Mutations in a minibinder against Fur-regulated basic protein FbpA

The binder covers a patch of strands and loops on Fur-regulated basic protein FbpA from Bacillaceae, where aromatic and aliphatic side chains are bordered by charged ones.

Target sequence, possibly one domain of the protein: MFVKEKVERMKSGYSAYAESPEMASLLKKEISKLKLRVYEDVTEIGSWFIPEISEDQEIKRQPKTPL

Starting binder, 83 residues: SRREEYARRIFRLFESGLDPEEFRAVARSEPDRKDRRAFLKALGLVEIARERGYSEEEFLKFMESSFSESDLRPIYEFIKSLQ

The two are predicted to dock like this:
Amino acid sequence: MFVKEKVERMKSGYSAYAESPEMASLLKKEISKLKLRVYEDVTEIGSWFIPEISEDQEIKRQPKTPL
Amino acid sequence: SRREEYARRIFRLFESGLDPEEFRAVARSEPDRKDRRAFLKALGLVEIARERGYSEEEFLKFMESSFSESDLRPIYEFIKSLQ
């Protein structure tokens, strides 16, 4: 899957996986350029790029106190 | 291991035909940010495993390399609630 395809998936709310440092670097550059809200999870074998929800949705989804 | 147990349960849930969009909807509704990240990562991992035709063992190795036990626990708890 090419860099642009992974970027489009992240814009749609899906995670992307980079198997190499080179792919991870390319995705990080695109994330920064497009100002996407994405969390990078670095693992032993590659990096996951996980979309965050919007700031408005974050506010509405604050954790509830357990009963 | 507990991580391996969680990964097997997740594999079998998706193998049994859990709708990926239903799982994504659950992930997006999760109020805890760390849990949301874990749910969305698991969905992406399952999609890759399906594209590559991973066996259960290959899936377990991928899950174990991508997730800590604390990442997998909320997913396991969700799966348990379906039983």

The binder's third helix lies across the target's Tyr17, Tyr39, Trp48 and Ile50, with its second and fourth helices alongside. Every mutation is in the binder, and each variant is built on the running best, initially the starting design. All structures and binding changes are computed, and none is measured in the lab.

Arg37Leu/Arg52Lys alters two arginines in the third helix. Arg37 packs against the target's Tyr39 and Ile50 and forms a salt bridge with Glu52, while Arg52 pairs with the target's Glu19. With both mutations in place, predicted binding is far weaker than for the running best. Lys52 keeps its salt bridge and Leu37 still packs, but leucine cannot pair with Glu52. That lost charge is a plausible cause, although neither mutation is tested alone.

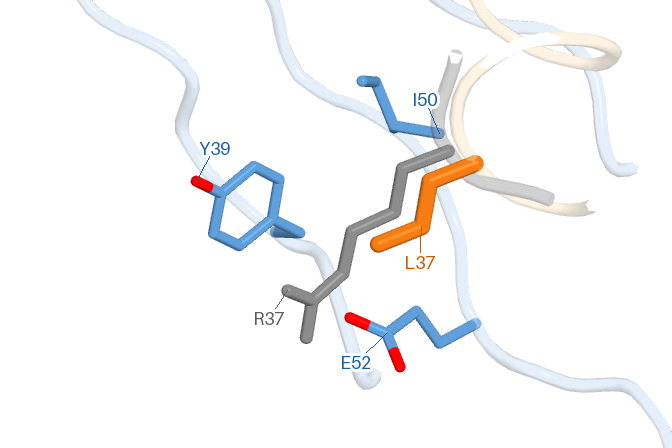
Arg37Leu beside the target's Tyr39, Ile50 and Glu52, with the old side chain gray, the new one orange and target residues blue. In every panel, a dashed line is a polar contact in that particular model; a bond that most other predictions lack is treated as absent in the text.

Gly44His adds a side chain to the third helix where glycine only grazes the target's Trp48. Relative to the running best, it makes the modelled interaction stronger, and it is carried forward. His44 hydrogen-bonds to the target's Arg9 and Ser15 and packs against them, Ala16 and Trp48. Its polar ring probably fills an empty space, outweighing hydrogen bonds lost elsewhere.

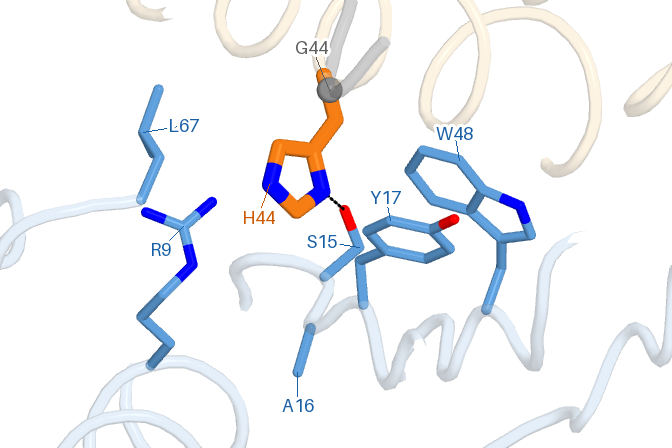
Gly44His with the target's Arg9, Ser15, Ala16, Tyr17 and Trp48.

Arg24Phe/Phe62Leu changes the second and fourth helices. Arg24 hydrogen-bonds to the target's Gly13 backbone and rests on Tyr14, while Phe62 lies against the target's Ile45 and Trp48. With this pair, the predicted interaction is essentially undisturbed, and the running best stays. Phe24 packs on Gly13 and Tyr14 without the hydrogen bond, and Leu62 scarcely reaches Ile45. Either both mutations are tolerated or their effects cancel.

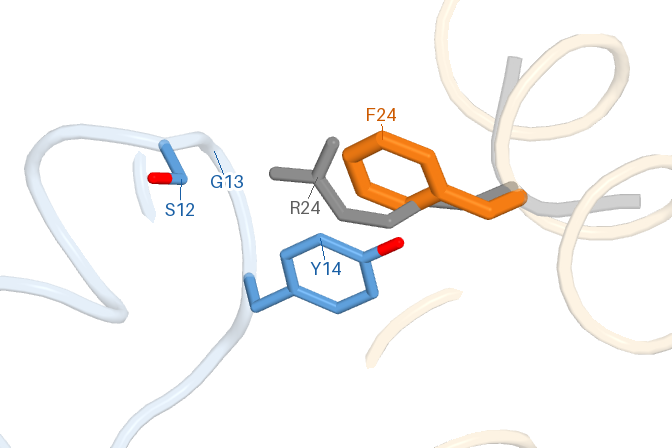
Arg24Phe with the target's Ser12, Gly13 and Tyr14.

Arg36Asn/Glu51Thr removes two charges from the third helix. Arg36 packs against the target's Ile53, and Glu51 has no consistent contact. Scoring the pair suggests much poorer binding. The variant cannot be placed reliably on the target, so its contacts are unknown. Losing a long, positive side chain near the target's acidic residues may be responsible, but Glu51Thr could contribute.

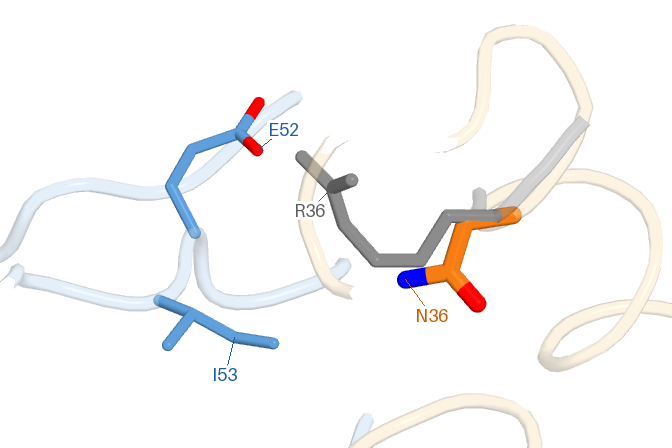
Arg36Asn laid onto the earlier design's pose, with the target's Glu52 and Ile53.

Ser66Ala removes a hydroxyl from the fourth helix, where serine only brushes the target's Thr43, Ile45 and Trp48. With it in place, predicted binding is about the same as for the running best, and it is not kept. Alanine makes the same glancing contacts, so the hydroxyl appears dispensable.

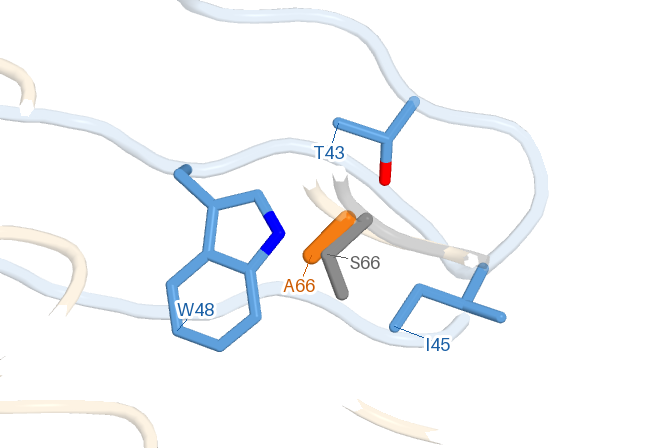
Ser66Ala with the target's Thr43, Ile45 and Trp48.

Phe39Val shrinks a third-helix residue that has no persistent contact with the target. Relative to the running best, it makes the predicted interaction stronger, and it joins Gly44His. Val39 makes no steady contact either, so the contacts do not explain the gain. An effect on the binder's internal packing is possible.

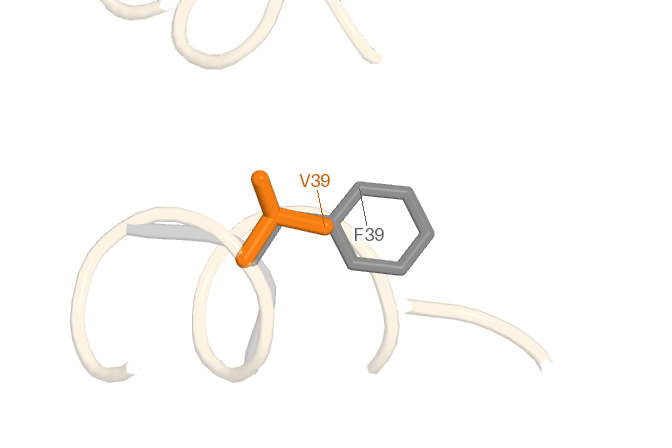
Phe39Val, with no target residue close enough to draw.

Glu15Met replaces a charge in the first helix, also without lasting target contact. Due to this mutation, the modelled interaction is undermined, and it is dropped. Met15 likewise stays off the interface, leaving the loss unexplained.

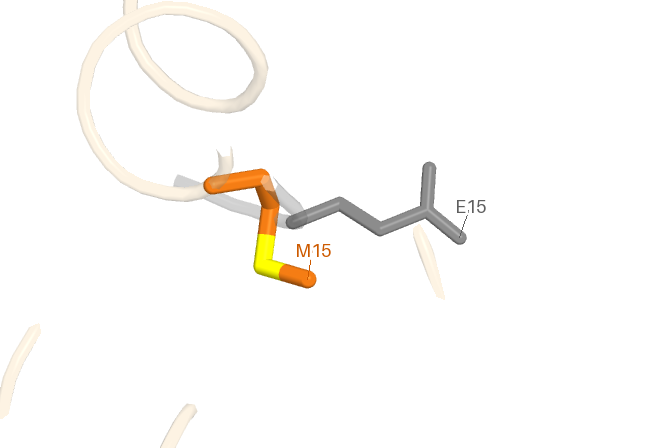
Glu15Met, with no target residue within drawing range.

Arg36Phe puts an aromatic ring where arginine now forms a salt bridge with the target's Glu52 and packs on Ile53. Scoring it suggests much poorer binding, and no dependable pose emerges. This single mutation shows that the prediction is sensitive to position 36 itself. Neither phenylalanine nor the earlier asparagine offers arginine's charge and flexible reach, which this acidic edge probably requires.

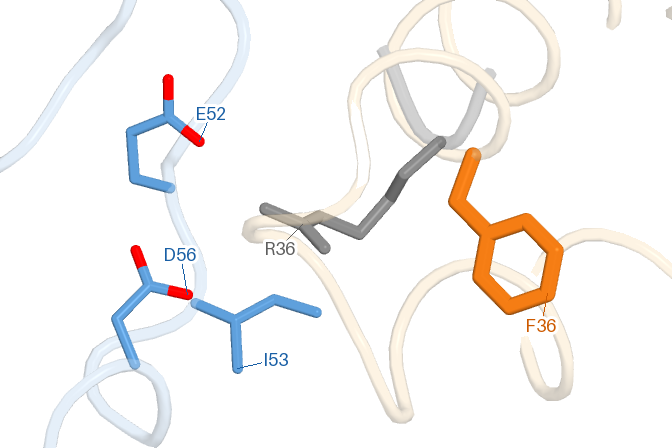
Arg36Phe laid onto the earlier design's pose, with the target's Glu52, Ile53 and Asp56.

Arg24His/Asp71Gln alters Arg24, which now just rests on the target's Tyr14, and Asp71 in the fifth helix. Asp71 has no steady contact here, though it lay near the target's Asp41 in the starting design. With the pair in place, predicted binding is stronger than for the running best, and both mutations are carried forward. His24 packs on Tyr14 and hydrogen-bonds to the Gly13 backbone, Gln71 lightly touches Asp41, and the binder's Pro31 gains contact with the target's Arg61 and Gln62. The hydrogen bond and relief of charge repulsion may each help, but their shares cannot be separated.

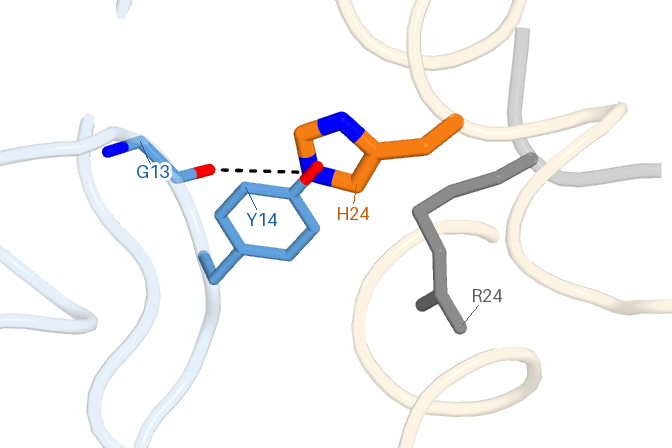
Arg24His with the target's Gly13 and Tyr14.

Leu40Thr/Leu45Ile exchanges third-helix leucines that pack on the target's Ile50 and Trp48, respectively. Relative to the running best, the pair makes the predicted interaction weaker and is discarded. Both new residues keep those partners, so the contacts say little. Threonine and isoleucine branch close to the backbone and suit helices less well than leucine, and threonine also offers Ile50 less nonpolar surface.

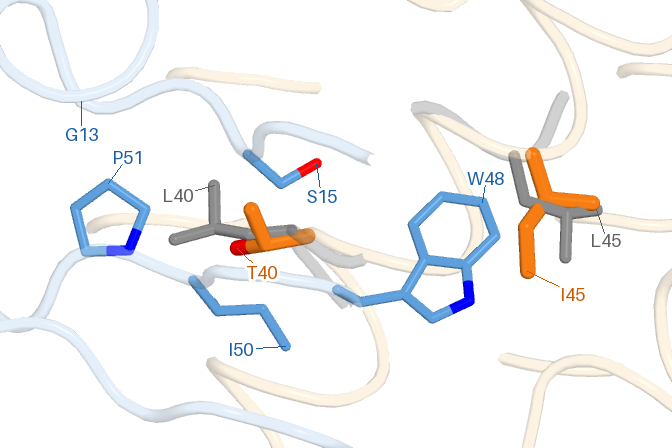
Leu40Thr/Leu45Ile with the target's Gly13, Ser15, Trp48, Ile50 and Pro51.

Ser29Lys lengthens a second-helix residue that just reaches the target's Arg61. With it, the modelled interaction is about as strong as before, and the running best stands. Lys29 finds no steady partner, and the binder's Pro31 loses its packing on Arg61 and Gln62, suggesting that those contacts matter little.

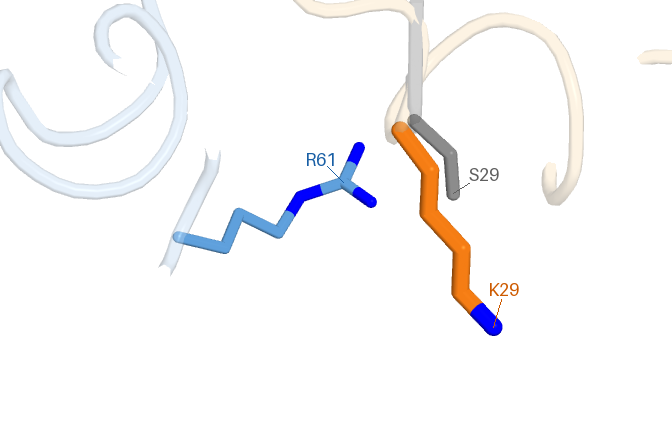
Ser29Lys with the target's Arg61.

Ser65Lys replaces a small fourth-helix residue that sits against the target's Ile45. Scoring it suggests poorer binding, so it is set aside. Lys65 touches the target's Glu44 as well as Ile45 but forms no salt bridge, while the binder's Glu21 and Arg28 lose contact with the target's Tyr14 and Gly13. The longer side chain may shift the binder slightly.

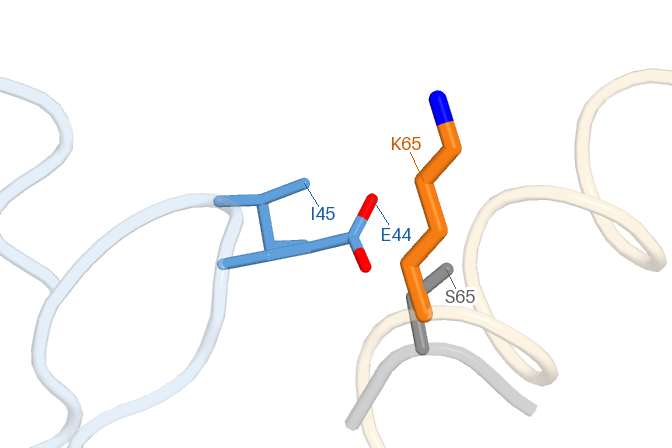
Ser65Lys with the target's Glu44 and Ile45.

Glu15Met/Ser29Lys combines two earlier mutations, at a position off the interface and one grazing the target's Arg61. With both in place, predicted binding is weaker than for the running best, which is retained. Neither new residue holds a target contact. Their separate results point to Glu15Met as the likelier cause.

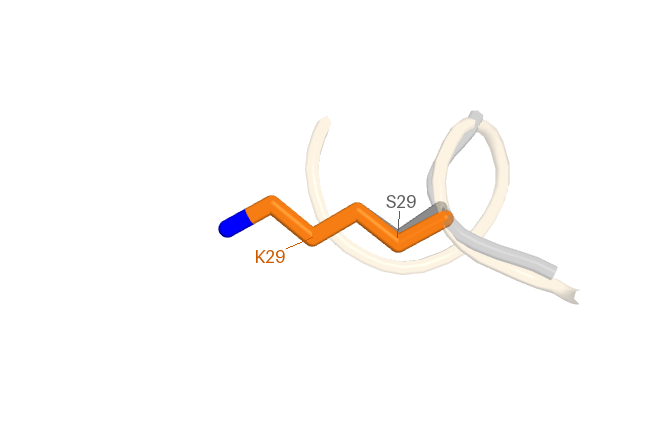
Ser29Lys in the double variant, with no target residue near enough to draw.

Leu45Ala trims a side chain that packs against the target's Trp48. Relative to the running best, it makes the predicted interaction neither stronger nor weaker, and it is not adopted. Ala45 hardly reaches Trp48, but the binder's Ser66 now packs there and may compensate. Leucine is apparently not essential at this position.

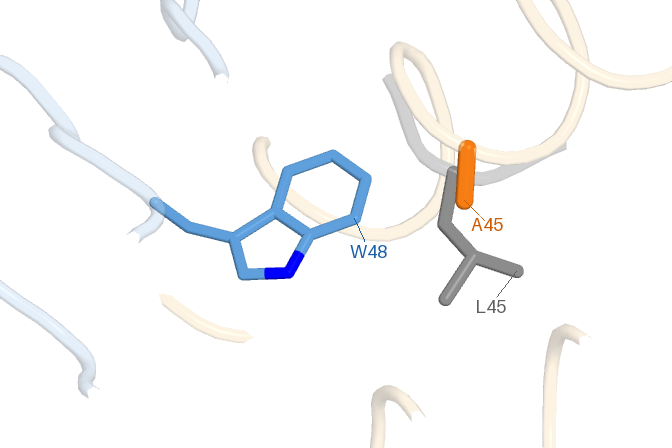
Leu45Ala with the target's Trp48.

Leu45Tyr/Glu47Lys enlarges that same neighbor of the target's Trp48 and reverses the charge of Glu47, which pairs with the target's Arg9. Due to these mutations, the modelled interaction is severely undermined, and the pose becomes unreliable. Lysine would be expected to repel Arg9, and tyrosine may crowd Trp48. Either could account for the loss.

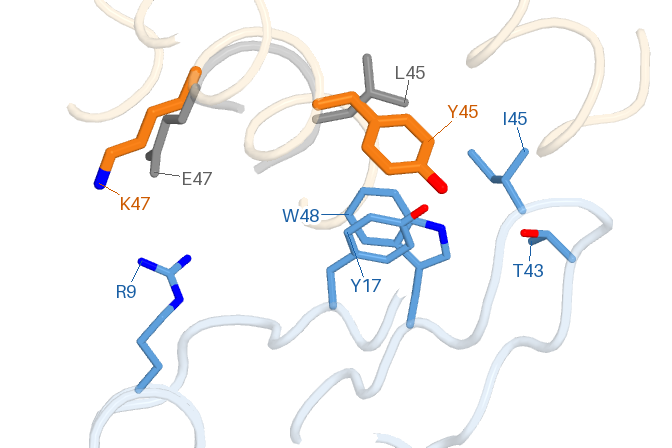
Leu45Tyr/Glu47Lys laid onto the earlier design's pose, with the target's Arg9, Tyr17, Thr43, Ile45 and Trp48.

Glu21Ser shortens a second-helix residue that hydrogen-bonds to and packs on the target's Tyr14. Scoring it suggests essentially unchanged binding, and the running best stays. Ser21 has no regular target contact, so the link from this position to Tyr14 appears optional.

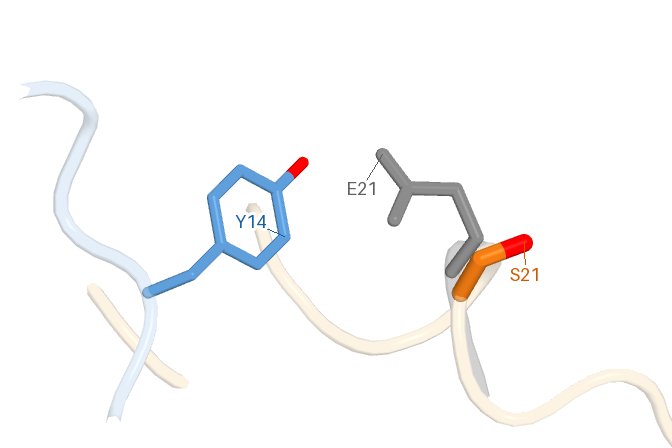
Glu21Ser with the target's Tyr14.

Ile48Val/Phe62Tyr alters two residues around the target's Trp48. Ile48 also packs on the target's Tyr17, and Phe62 on its Ile45. With the pair in place, predicted binding is far weaker than for the running best, and no trustworthy pose is found. Valine may leave a gap, or the tyrosine hydroxyl may fit poorly among nonpolar groups. The mutations are not tested separately.

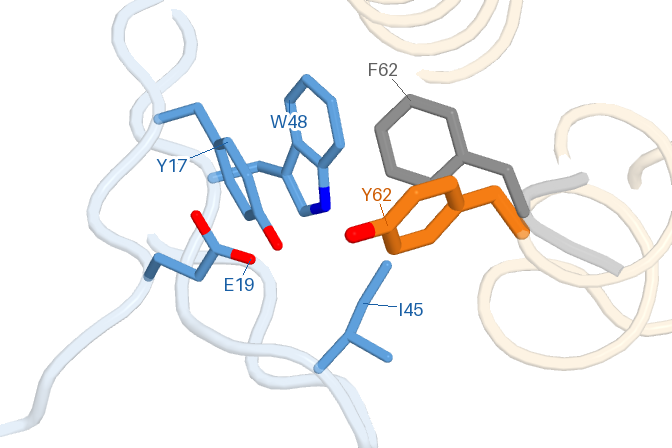
Phe62Tyr laid onto the earlier design's pose, with the target's Tyr17, Glu19, Ile45 and Trp48.

The best design overall carries Arg24His/Phe39Val/Gly44His/Asp71Gln. It is predicted to bind far better than the starting design, with a confidently modelled interface.

Final sequence: SRREEYARRIFRLFESGLDPEEFHAVARSEPDRKDRRAVLKALHLVEIARERGYSEEEFLKFMESSFSESQLRPIYEFIKSLQ

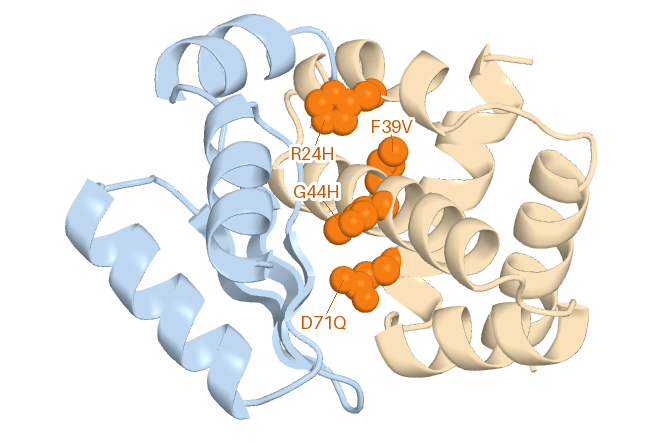
The final complex, with the target pale blue, the binder pale orange and the side chains that differ from the start as orange spheres.

The predictions favor a binder whose third helix covers the target's nonpolar center and matches the charges around it. The clearest single-mutation evidence at the interface supports histidine at binder position 44, packing on the target's Trp48 and hydrogen-bonding to Arg9 and Ser15, and arginine at 36, facing the target's Glu52 and Glu58. Paired mutations suggest keeping the binder's Arg37 opposite Glu52 and its Glu47 opposite Arg9, along with nonpolar Leu40, Ile48 and Phe62 against the target's Ile50, Tyr17 and Trp48. Histidine at 24 and neutral glutamine at 71 are favored together. Away from the interface, the predictions prefer valine to phenylalanine at 39 and glutamate to methionine at 15.

Binder positions 21, 29, 45 and 66 tolerate at least one substitution without predicted gain. The predictions argue against removing the positive charges that face the target's acidic edge, placing lysine at 65 and, less certainly, putting a positive charge opposite the target's Arg9 or tyrosine beside its Trp48.